# Reshaping a minibinder for a DUF4251 domain protein, one mutant at a time

The target is a DUF4251 domain-containing protein from Robiginitalea.

Target: MPHLNISRFFPVGVLILGISFLTSCKSTVTPLTASEWAELDKLVEDRNFSMEARWAEPTPDNSLNQMANAGLLPPGSSPSRINLEGNANYFRMKGDSVEVQLPFWGERQVIQTYGGAEGITYRGPAEDLEVVKNESQSRYDMNFTLPNKSERLQCNLKIFKGYRALLTVNSTQRNSIRYEGTIIPNQE

Starting binder, 63 residues: LKKLYELSDKDLEEREVDGKEVVFFKYEGEEVSIVPDPLSGFALSIHNGYKFIYTKNAVYLLD

In silico complex, binder last:
């Protein structure tokens, strides 16, 4: 028999009992094992790997929303997450050299003779390469700049256990975009 | 979102410029060009405040 009564109020101390539904402030991720760290350490030290993006996460905007509502995005996609199944793309790093061919969705401020947005394409050195071992976030960050002829690309590559990776590309000439994929160490 | 041209439309011209396929058409008396992304098959172009989208099916004008 449930007798749930709240007939008893504290006569004076009806302080605002803040309902603390914050059970915890979890700011930590699962730490990597020593073996998992050793795998990432070697990958980052070798700098000889490739990634094929399986998802693109463009900057949301009204253009992408209109495309989604009109059924113009790839199957299984939303304005914030584009399915890249079957897309022949890559990001490759060898030492300080990078080769990129990645599809682009988003707005571009084009200052070219011909309008429109090419995909993100580049082959050459990565400038200002910074490698950060982020133990508290259980990942590596690689920050670098790609001095593309008409466009400088500011890149951040996050690498997690199992070689899951997130590549964020920023440019003053287009909306930022993030790519998700898995890194495969190159053999050699 | 308004369809302007099917890709086979005669008013939609494709030309190769500097190793890229460029799509040309006219809108309100002005020539508009779009360089499609060969990897995605999409491109967004802005001309005189109008936004045009190239897709695998057609060229559209956004609202």
């Amino acid at each position: 028999m449930p007798h749930l009564n709240i007939s008893r109020f504290f006569p004076v101390g009806v302080l605002i009992l803040g309902i603390s539904f914050l059970t915890s402030c979890k700011s930590t991720v699962t730490p990597l094992t020593a073996s998992e760290w050793a795998e990432l350490d070697k990958l980052v030290e070798d700098r000889n790997f490739s990634m094929e993006a399986r998802w693109a996460e463009p900057t949301p905007d009204n253009s992408l929303n209109q495309m989604a509502n009109a059924g113009l995005l790839p199957p299984g996609s939303s304005p914030s997450r584009i399915n890249l199944e079957g897309n022949a793309n890559y990001f490759r790093m060898k030492g300080d050299s990078v080769e990129v061919q990645l599809p682009f969705w988003g707005e571009r401020q084009v200052i070219q003779t011909y309008g429109g947005a090419e995909g993100i394409t580049y082959r050459g050195p990565a400038e200002d390469l910074e490698v950060v071992k982020n133990e508290s976030q259980s990942r590596y960050d690689m920050n670098f700049t790609l001095p593309n002829k008409s466009e400088r690309l500011q890149c951040n590559l996050k690498i997690f256990k199992g070689y899951r990776a997130l590549l964020t590309v920023n440019s003053t000439q287009r909306n930022s975009i993030r790519y998700e994929g898995t890194i495969i160490p190159n053999q050699e | 979102l308004k369809k302007l041209y099917e890709l086979s439309d005669k008013d939609l011209e494709e030309r190769e410029v500097d190793g890229k396929e460029v799509v040309f058409f006219k809108y309100e008396g002005e020539e508009v060009s779009i360089v499609p992304d060969p990897l995605s098959g999409f491109a967004l172009s802005i001309h005189n405040g109008y936004k045009f989208i190239y897709t695998k099916n057609a060229v559209y004008l956004l609202d």

Every structure here, and every verdict on whether a change helps or hurts binding, comes from computation; none has been checked by experiment.

## S33V, L39A and S40N

Binding with S33V, L39A and S40N is predicted to worsen. In the starting design, which is the first baseline, S33 sits on a strand against the target's Y114, and its side chain hydrogen-bonds to the backbone of G115. L39, in a loop, packs against the target's Q101, L102 and P103, while its backbone bonds to N87. S40, next door, rests on W105. The model finds no reliable placement for the mutant, so there are no new contacts to compare. A plausible reason is that alanine offers L102 and P103 much less greasy surface than leucine, but three changes arrive together and none can be blamed alone. The baseline stays.

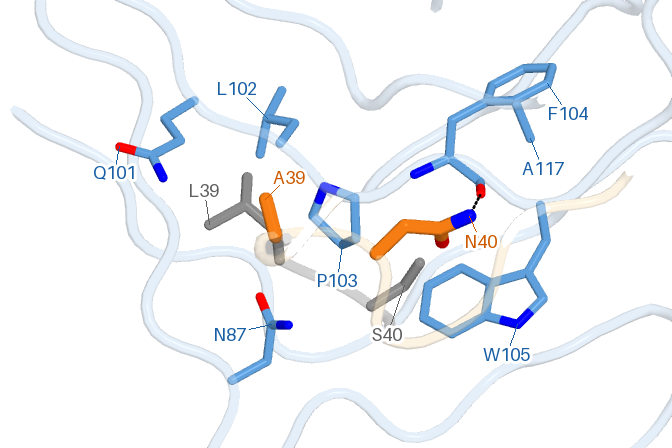
L39A and S40N, with the old side chains in gray, the new ones in orange and target residues including N87, L102, P103 and W105 in blue. These views use one predicted model apiece and draw its polar contacts as dashes; the description keeps to bonds found in a majority of the models.

## K20H

With K20H installed, the binder is expected to prove an equivalent binder. K20 lies on a strand, where its positive charge pairs with the target's negatively charged E118. H20 loses that salt bridge and only grazes Y114 and G115. Nearby, the S33 side chain and the V35 backbone both give up their hydrogen bonds to G115. In partial return, L1 reaches A70 and V35 touches E118. These contacts look like a net loss, and they don't explain why the prediction stays level. The change is not carried forward.

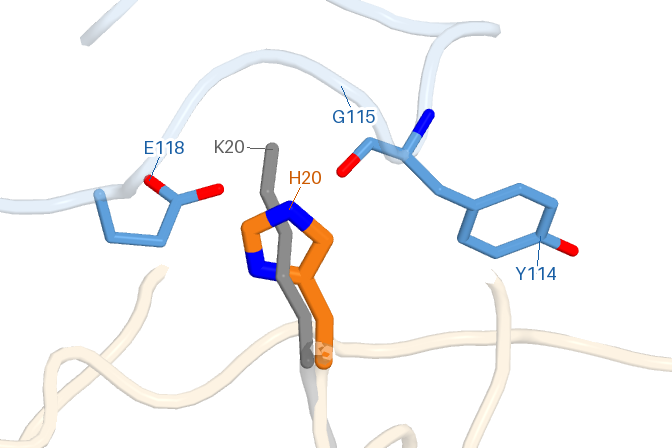
K20H beside the target's Y114, G115 and E118.

## L1A, L39D and L62V

Once L1A, L39D and L62V are introduced, the binder becomes a much weaker binder, according to the prediction. L1 packs on the target's Q66 and L72, and L62, on the last strand, covers S63 and Q66. L39 is the residue set against Q101, L102 and P103. The modelled complex is too uncertain to show where the replacements land. L39D is the most drastic swap chemically: a charged side chain probably suits the greasy surface of L102 and P103 poorly. The two trimmed side chains may contribute as well, and the mutant can't separate them. The baseline is unchanged.

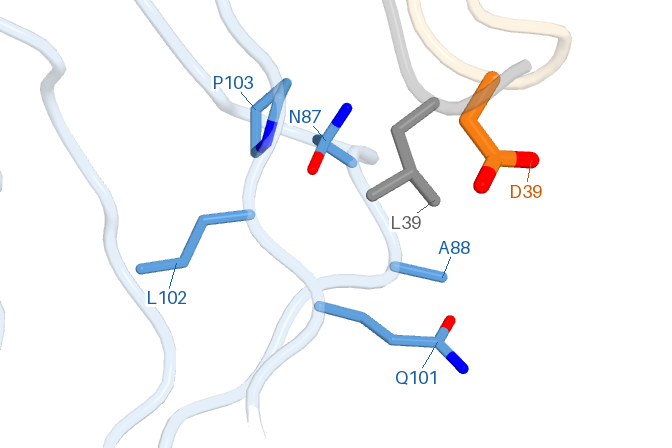
L39D laid onto the earlier design's pose, near the target's N87, A88, Q101, L102 and P103.

## L39V and L62F

When you put L39V and L62F into the binder, predicted affinity for the target falls. Both replacements are hydrophobic, so this mutant changes size and shape more than polarity. V39 is smaller than the leucine that packs on Q101, L102 and P103; F62 is bulkier than the leucine that sits over S63 and Q66. Perhaps neither fits the space left by the original, but the model gives no dependable pose to test that idea. The baseline keeps both leucines.

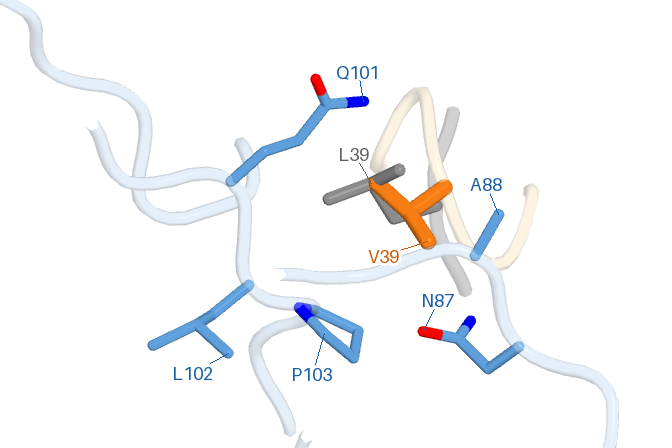
L39V near the target's N87, A88, Q101, L102 and P103.

## S40V, F42Y and K51Q

Binding with S40V, F42Y and K51Q is predicted to worsen. This time the contacts can be followed. V40 still rests on the target's W105. F42, a loop residue, packs on M67, L72, P74 and W105, but Y42 keeps only M67 and W105. K51, on a strand, holds a salt bridge to E107, whereas Q51 makes no lasting contact. S33 also loses its bond to the G115 backbone, and L44 comes away from E107. The missing charge pair is a likely contributor, since glutamine is neutral, though the changes aren't tested separately. None is kept.

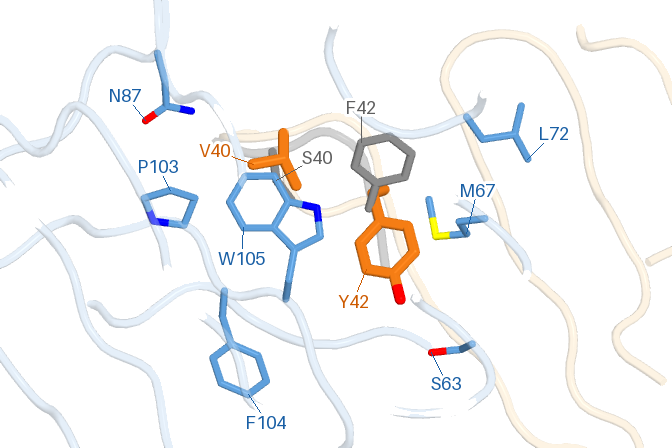
S40V and F42Y among target residues including M67, L72, P103 and W105.

## D37S and F42Q

With D37S and F42Q installed, the binder is expected to prove a far inferior binder. D37 is a loop residue whose side chain hydrogen-bonds to the backbone of the target's F104 and G119, while also touching E118. F42 supplies aromatic surface to M67, L72, P74 and W105. Glutamine is polar and not aromatic, so it probably makes a poor stand-in there. Serine is shorter than aspartate and may not reach the same partners. With no trustworthy pose for the mutant, the two effects can't be weighed against each other. The baseline stands.

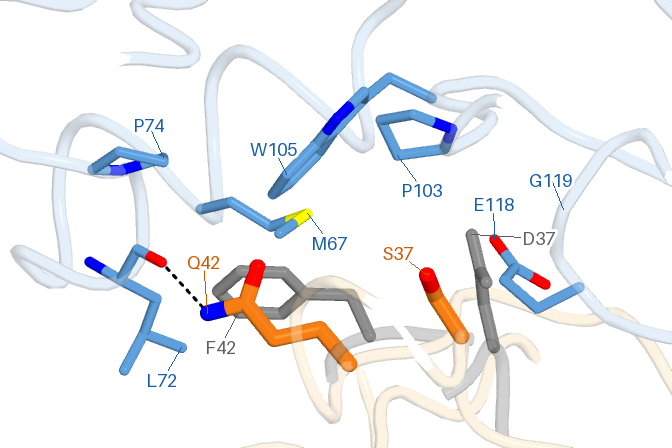
D37S and F42Q near target residues including M67, W105, E118 and G119.

## D37E, L39V and F42E

Once D37E, L39V and F42E are introduced, the binder becomes a much weaker binder in the model's estimate. D37E keeps the negative charge but lengthens the side chain that bonds to the backbone of F104 and G119. L39V trims the residue over L102 and P103. F42E puts a charge where an aromatic ring packs on M67 and W105, which is probably unfavorable beside those hydrophobic residues. Again the predicted placement is too uncertain to say what each change does, and the baseline is left alone.

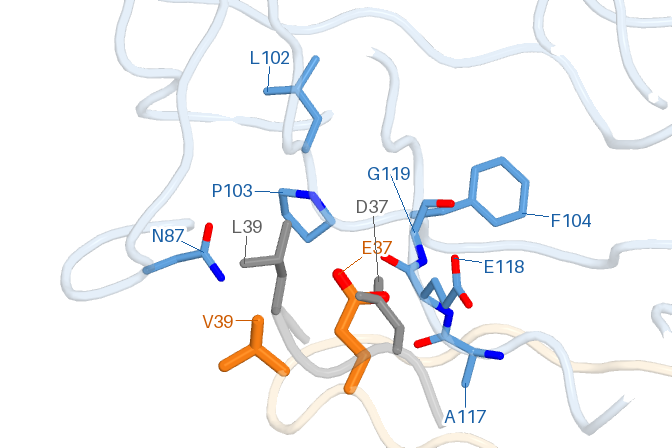
D37E and L39V near target residues including N87, L102, P103, F104 and G119.

## S45V

When you put S45V into the binder, predicted affinity for the target rises. S45 is on a strand and only skims the target's G115 and G116. V45 packs properly on G115, and elsewhere T55 picks up a contact with L72. Only one residue changes, so the gain belongs to S45V. The likely reason is that valine brings more hydrophobic surface to this spot than serine does. S45V is carried forward, and the mutant becomes the new baseline.

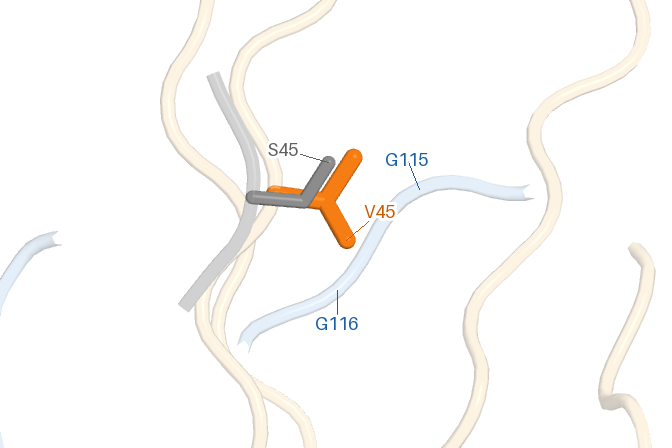
S45V beside the target's G115 and G116.

## S40N

Binding with S40N is predicted to worsen. On paper the new side chain does more than the old one: S40 rests on W105, while N40 touches both P103 and W105 and hydrogen-bonds to the backbone of F104. The visible cost is at D37, whose side chain loses its bond to the backbone of G119. That loss may offset the local gain, but the contacts don't settle the matter. S40 stays in the baseline.

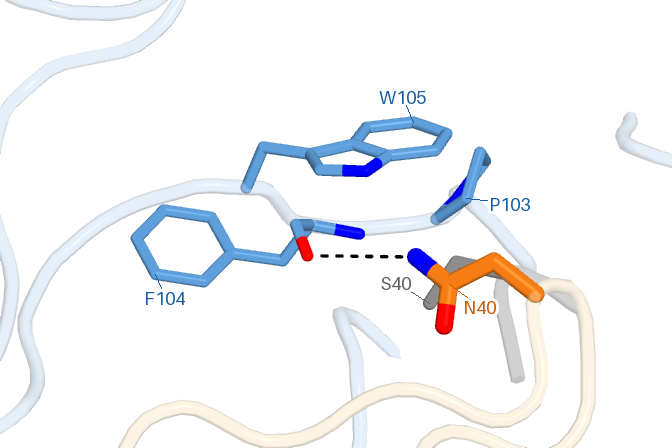
S40N beside the target's P103, F104 and W105.

## I46K and T55V

With I46K and T55V installed, the binder is expected to prove a superior binder. I46, on a strand, barely brushes the target's E107; K46 packs against it and forms a salt bridge. T55, on the neighboring strand in sequence, touches L72, and V55 extends that contact to M67. Around them, S40 gains a bond to the F104 backbone, F42 reaches G106 and I53 reaches S63. Opposite charges at E107 and a greasier side chain by M67 and L72 both make sense, but the mutant doesn't show how the gain is shared. Both changes join S45V in the new baseline.

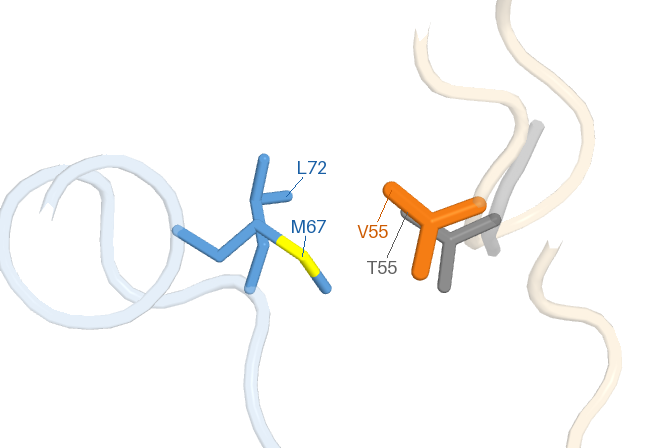
T55V beside the target's M67 and L72.

## L1I, F42N and L62W

Once L1I, F42N and L62W are introduced, the binder becomes a much weaker binder, the model predicts. In this baseline L1 packs on the target's Q66 and bonds to it through its backbone, F42 packs on M67, W105 and G106, and L62 covers S63 and Q66. F42N is the sharpest shift in character, from a hydrophobic ring to a small polar group, and probably costs packing against M67 and W105. L62W adds a lot of bulk and may also matter. The mutant's pose is too unsure to confirm either idea. The baseline holds its place.

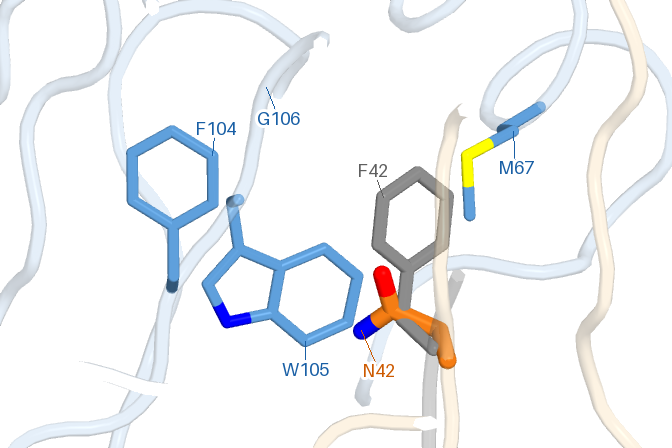
F42N near the target's M67, F104, W105 and G106.

## P36A, L39A and Y60W

When you put P36A, L39A and Y60W into the binder, predicted affinity for the target falls. W60 still packs on L72, just as Y60 does, and P36 hardly touches the target to begin with. The clearest change is at L39: A39 keeps its backbone bond to N87 but loses all its packing on Q101, L102 and P103. The smaller side chain is a likely part of the problem. Other contacts slip too, including the L1 backbone bond to Q66 and the S40 bond to the F104 backbone. Nothing is carried forward.

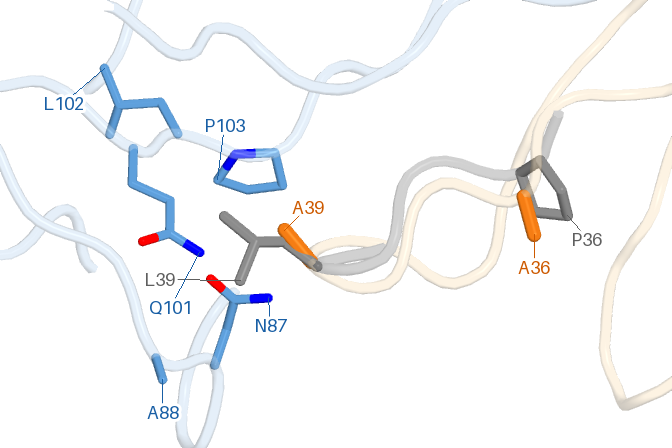
P36A and L39A near the target's N87, A88, Q101, L102 and P103.

## S40N, on the newer baseline

Binding with S40N is predicted to hold. The same change fares worse in the earlier baseline, before K46 and V55 are present. Here S40 already bonds to the F104 backbone, and N40 keeps that bond while adding contact with P103. F42 lets go of G106. The small gain and small loss may roughly cancel. The result also shows that the value of a change can depend on the residues around it. S40 remains in the baseline.

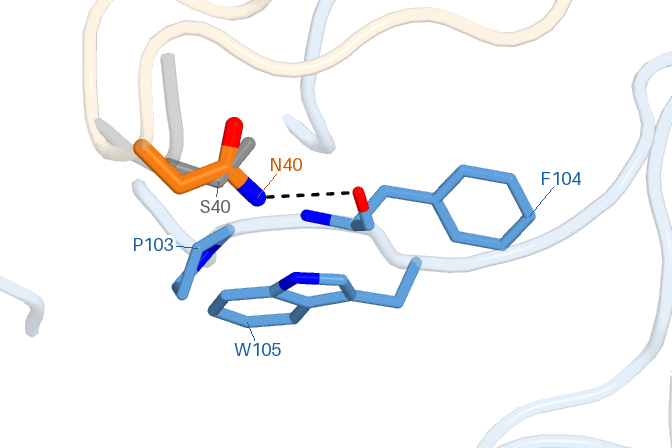
S40N beside the target's P103, F104 and W105, in the newer baseline.

## I34V, V35E and L39A

With I34V, V35E and L39A installed, the binder is expected to prove an inferior binder. V34 brushes G115 as lightly as I34 does. E35 keeps the backbone pairing with G115 but no longer packs on Y114. A39 keeps its backbone bond to N87 and its contact with P103, yet loses Q101 and L102. Reduced hydrophobic packing is the probable common thread, although the contributions of positions 35 and 39 can't be separated. The baseline is kept.

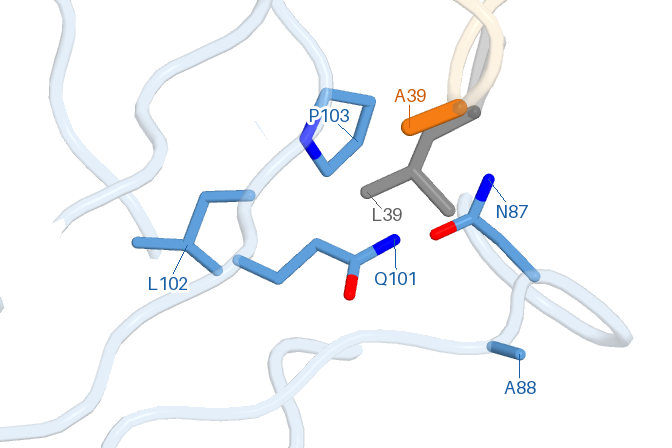
L39A near the target's N87, A88, Q101, L102 and P103.

## S33E, S40N and L62A

Once S33E, S40N and L62A are introduced, the binder becomes a tighter binder, by prediction. E33 gives up S33's contact with Y114 and its backbone pairing with G115, and packs on T113 instead. N40 adds P103 to the contacts S40 already has. A62 only grazes S63 and Q66, where L62 packs, while L44 gains S63 and G106. S40N alone holds level on this same baseline, so the improvement must involve S33E, L62A or the combination. The contacts don't explain it clearly. All three changes are carried forward.

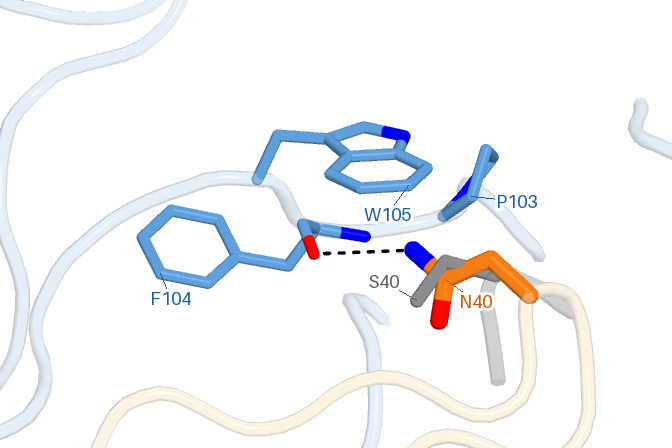
S40N beside the target's P103, F104 and W105, from the mutant that also carries S33E and L62A.

## K20M, N40L and F42L

When you put K20M, N40L and F42L into the binder, predicted affinity for the target falls sharply. M20 still touches Y114 and E118 but has no charge to pair with E118. L40 packs on P103 and W105 without N40's bond to the F104 backbone. L42 still meets M67 and W105, but without an aromatic ring. Farther off, D37 pulls away from E118 and G119, and L39 loses its backbone bond to N87. L44 gains L64 and M67, which evidently doesn't compensate. Lost polar contacts are a reasonable explanation, shared among the changes. The baseline stays.

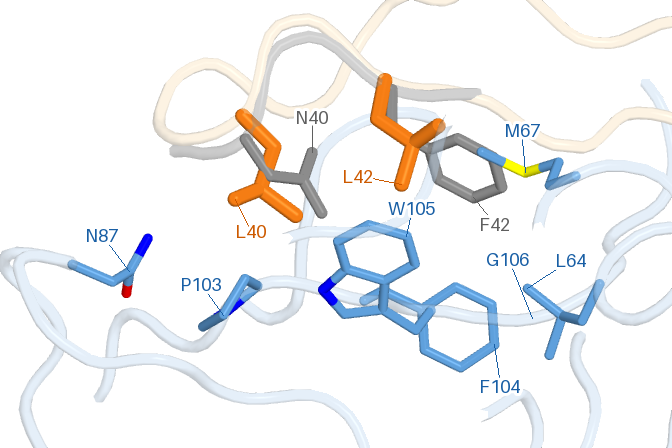
N40L and F42L near target residues including M67, P103, F104 and W105.

## K46G

Binding with K46G is predicted to worsen. In this baseline K46 sits only loosely by the target's E107, and G46 makes no steady contact at all. V22, on another strand, also loses its packing on Y114. With a single change, the loss belongs to K46G. The likely reason is that lysine's positive charge suits the acidic E107 even at a loose fit, and glycine has nothing to offer in its place. K46 stays.

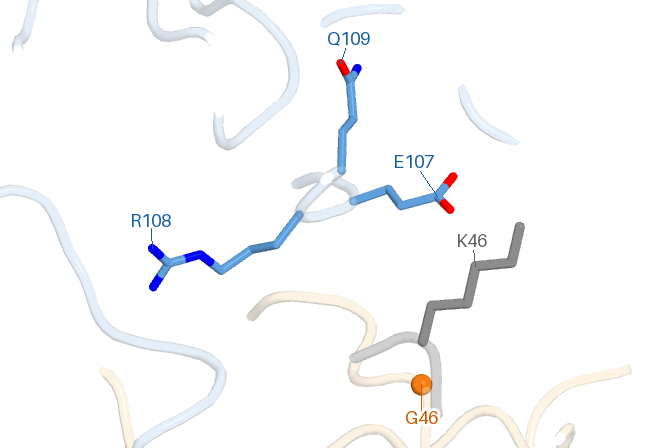
K46G near the target's E107, R108 and Q109.

## The final design

The best design is the baseline that K46G fails to improve. It carries S33E, S40N, S45V, I46K, T55V and L62A, and it is predicted to bind far better than the start.

Final binder: LKKLYELSDKDLEEREVDGKEVVFFKYEGEEVEIVPDPLNGFALVKHNGYKFIYVKNAVYLAD

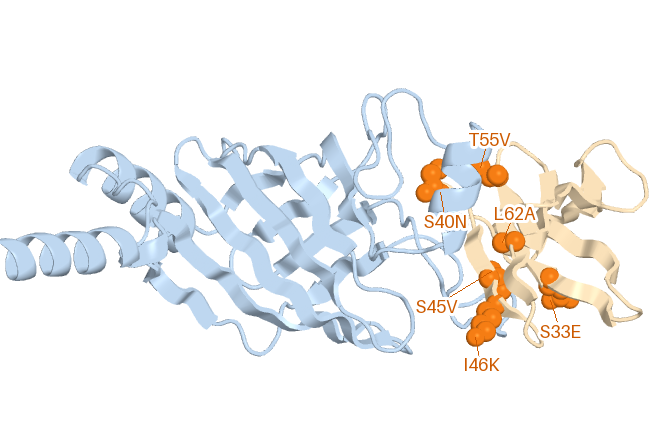
The whole final complex, with the target in pale blue, the binder in pale orange and the side chains that differ from the start as orange spheres.

## What this target wants from a binder

The predictions favor a hydrophobic loop anchored by L39 and F42. L39 faces the target's Q101, L102 and P103, and every mutant with alanine, valine or aspartate there does worse. F42 faces M67 and W105, and tyrosine, leucine, asparagine, glutamine and glutamate all appear in losing mutants. Neither position is ever changed alone, so the case is consistent rather than proven. Keeping a full-sized leucine and a phenylalanine is the safer choice.

Between them, position 40 tolerates a small polar residue. Asparagine can bond to the F104 backbone, but its value depends on the surrounding design. D37 is best left as aspartate: serine and glutamate both appear in much weaker mutants, though always with other changes.

The acidic E107 favors positive charge. K46 has the firmest support, because removing it alone hurts; K51 also pairs with E107, and its loss coincides with a weaker mutant. K20 pairs with E118, yet histidine holds level there, so that lysine looks helpful but not essential.

On the strands, valine at 45 is a clear predicted gain beside G115, and valine at 55 suits M67 and L72 as part of a winning pair. Position 62 doesn't seem to need bulk: alanine appears in a winning mutant, while valine, phenylalanine and tryptophan appear only in losing ones. Glutamate at 33 also belongs to that winning mutant, but its own contribution remains open.

The main things to avoid are polar or charged replacements at 39 and 42, a shortened side chain at 39, and loss of the positive charge facing E107.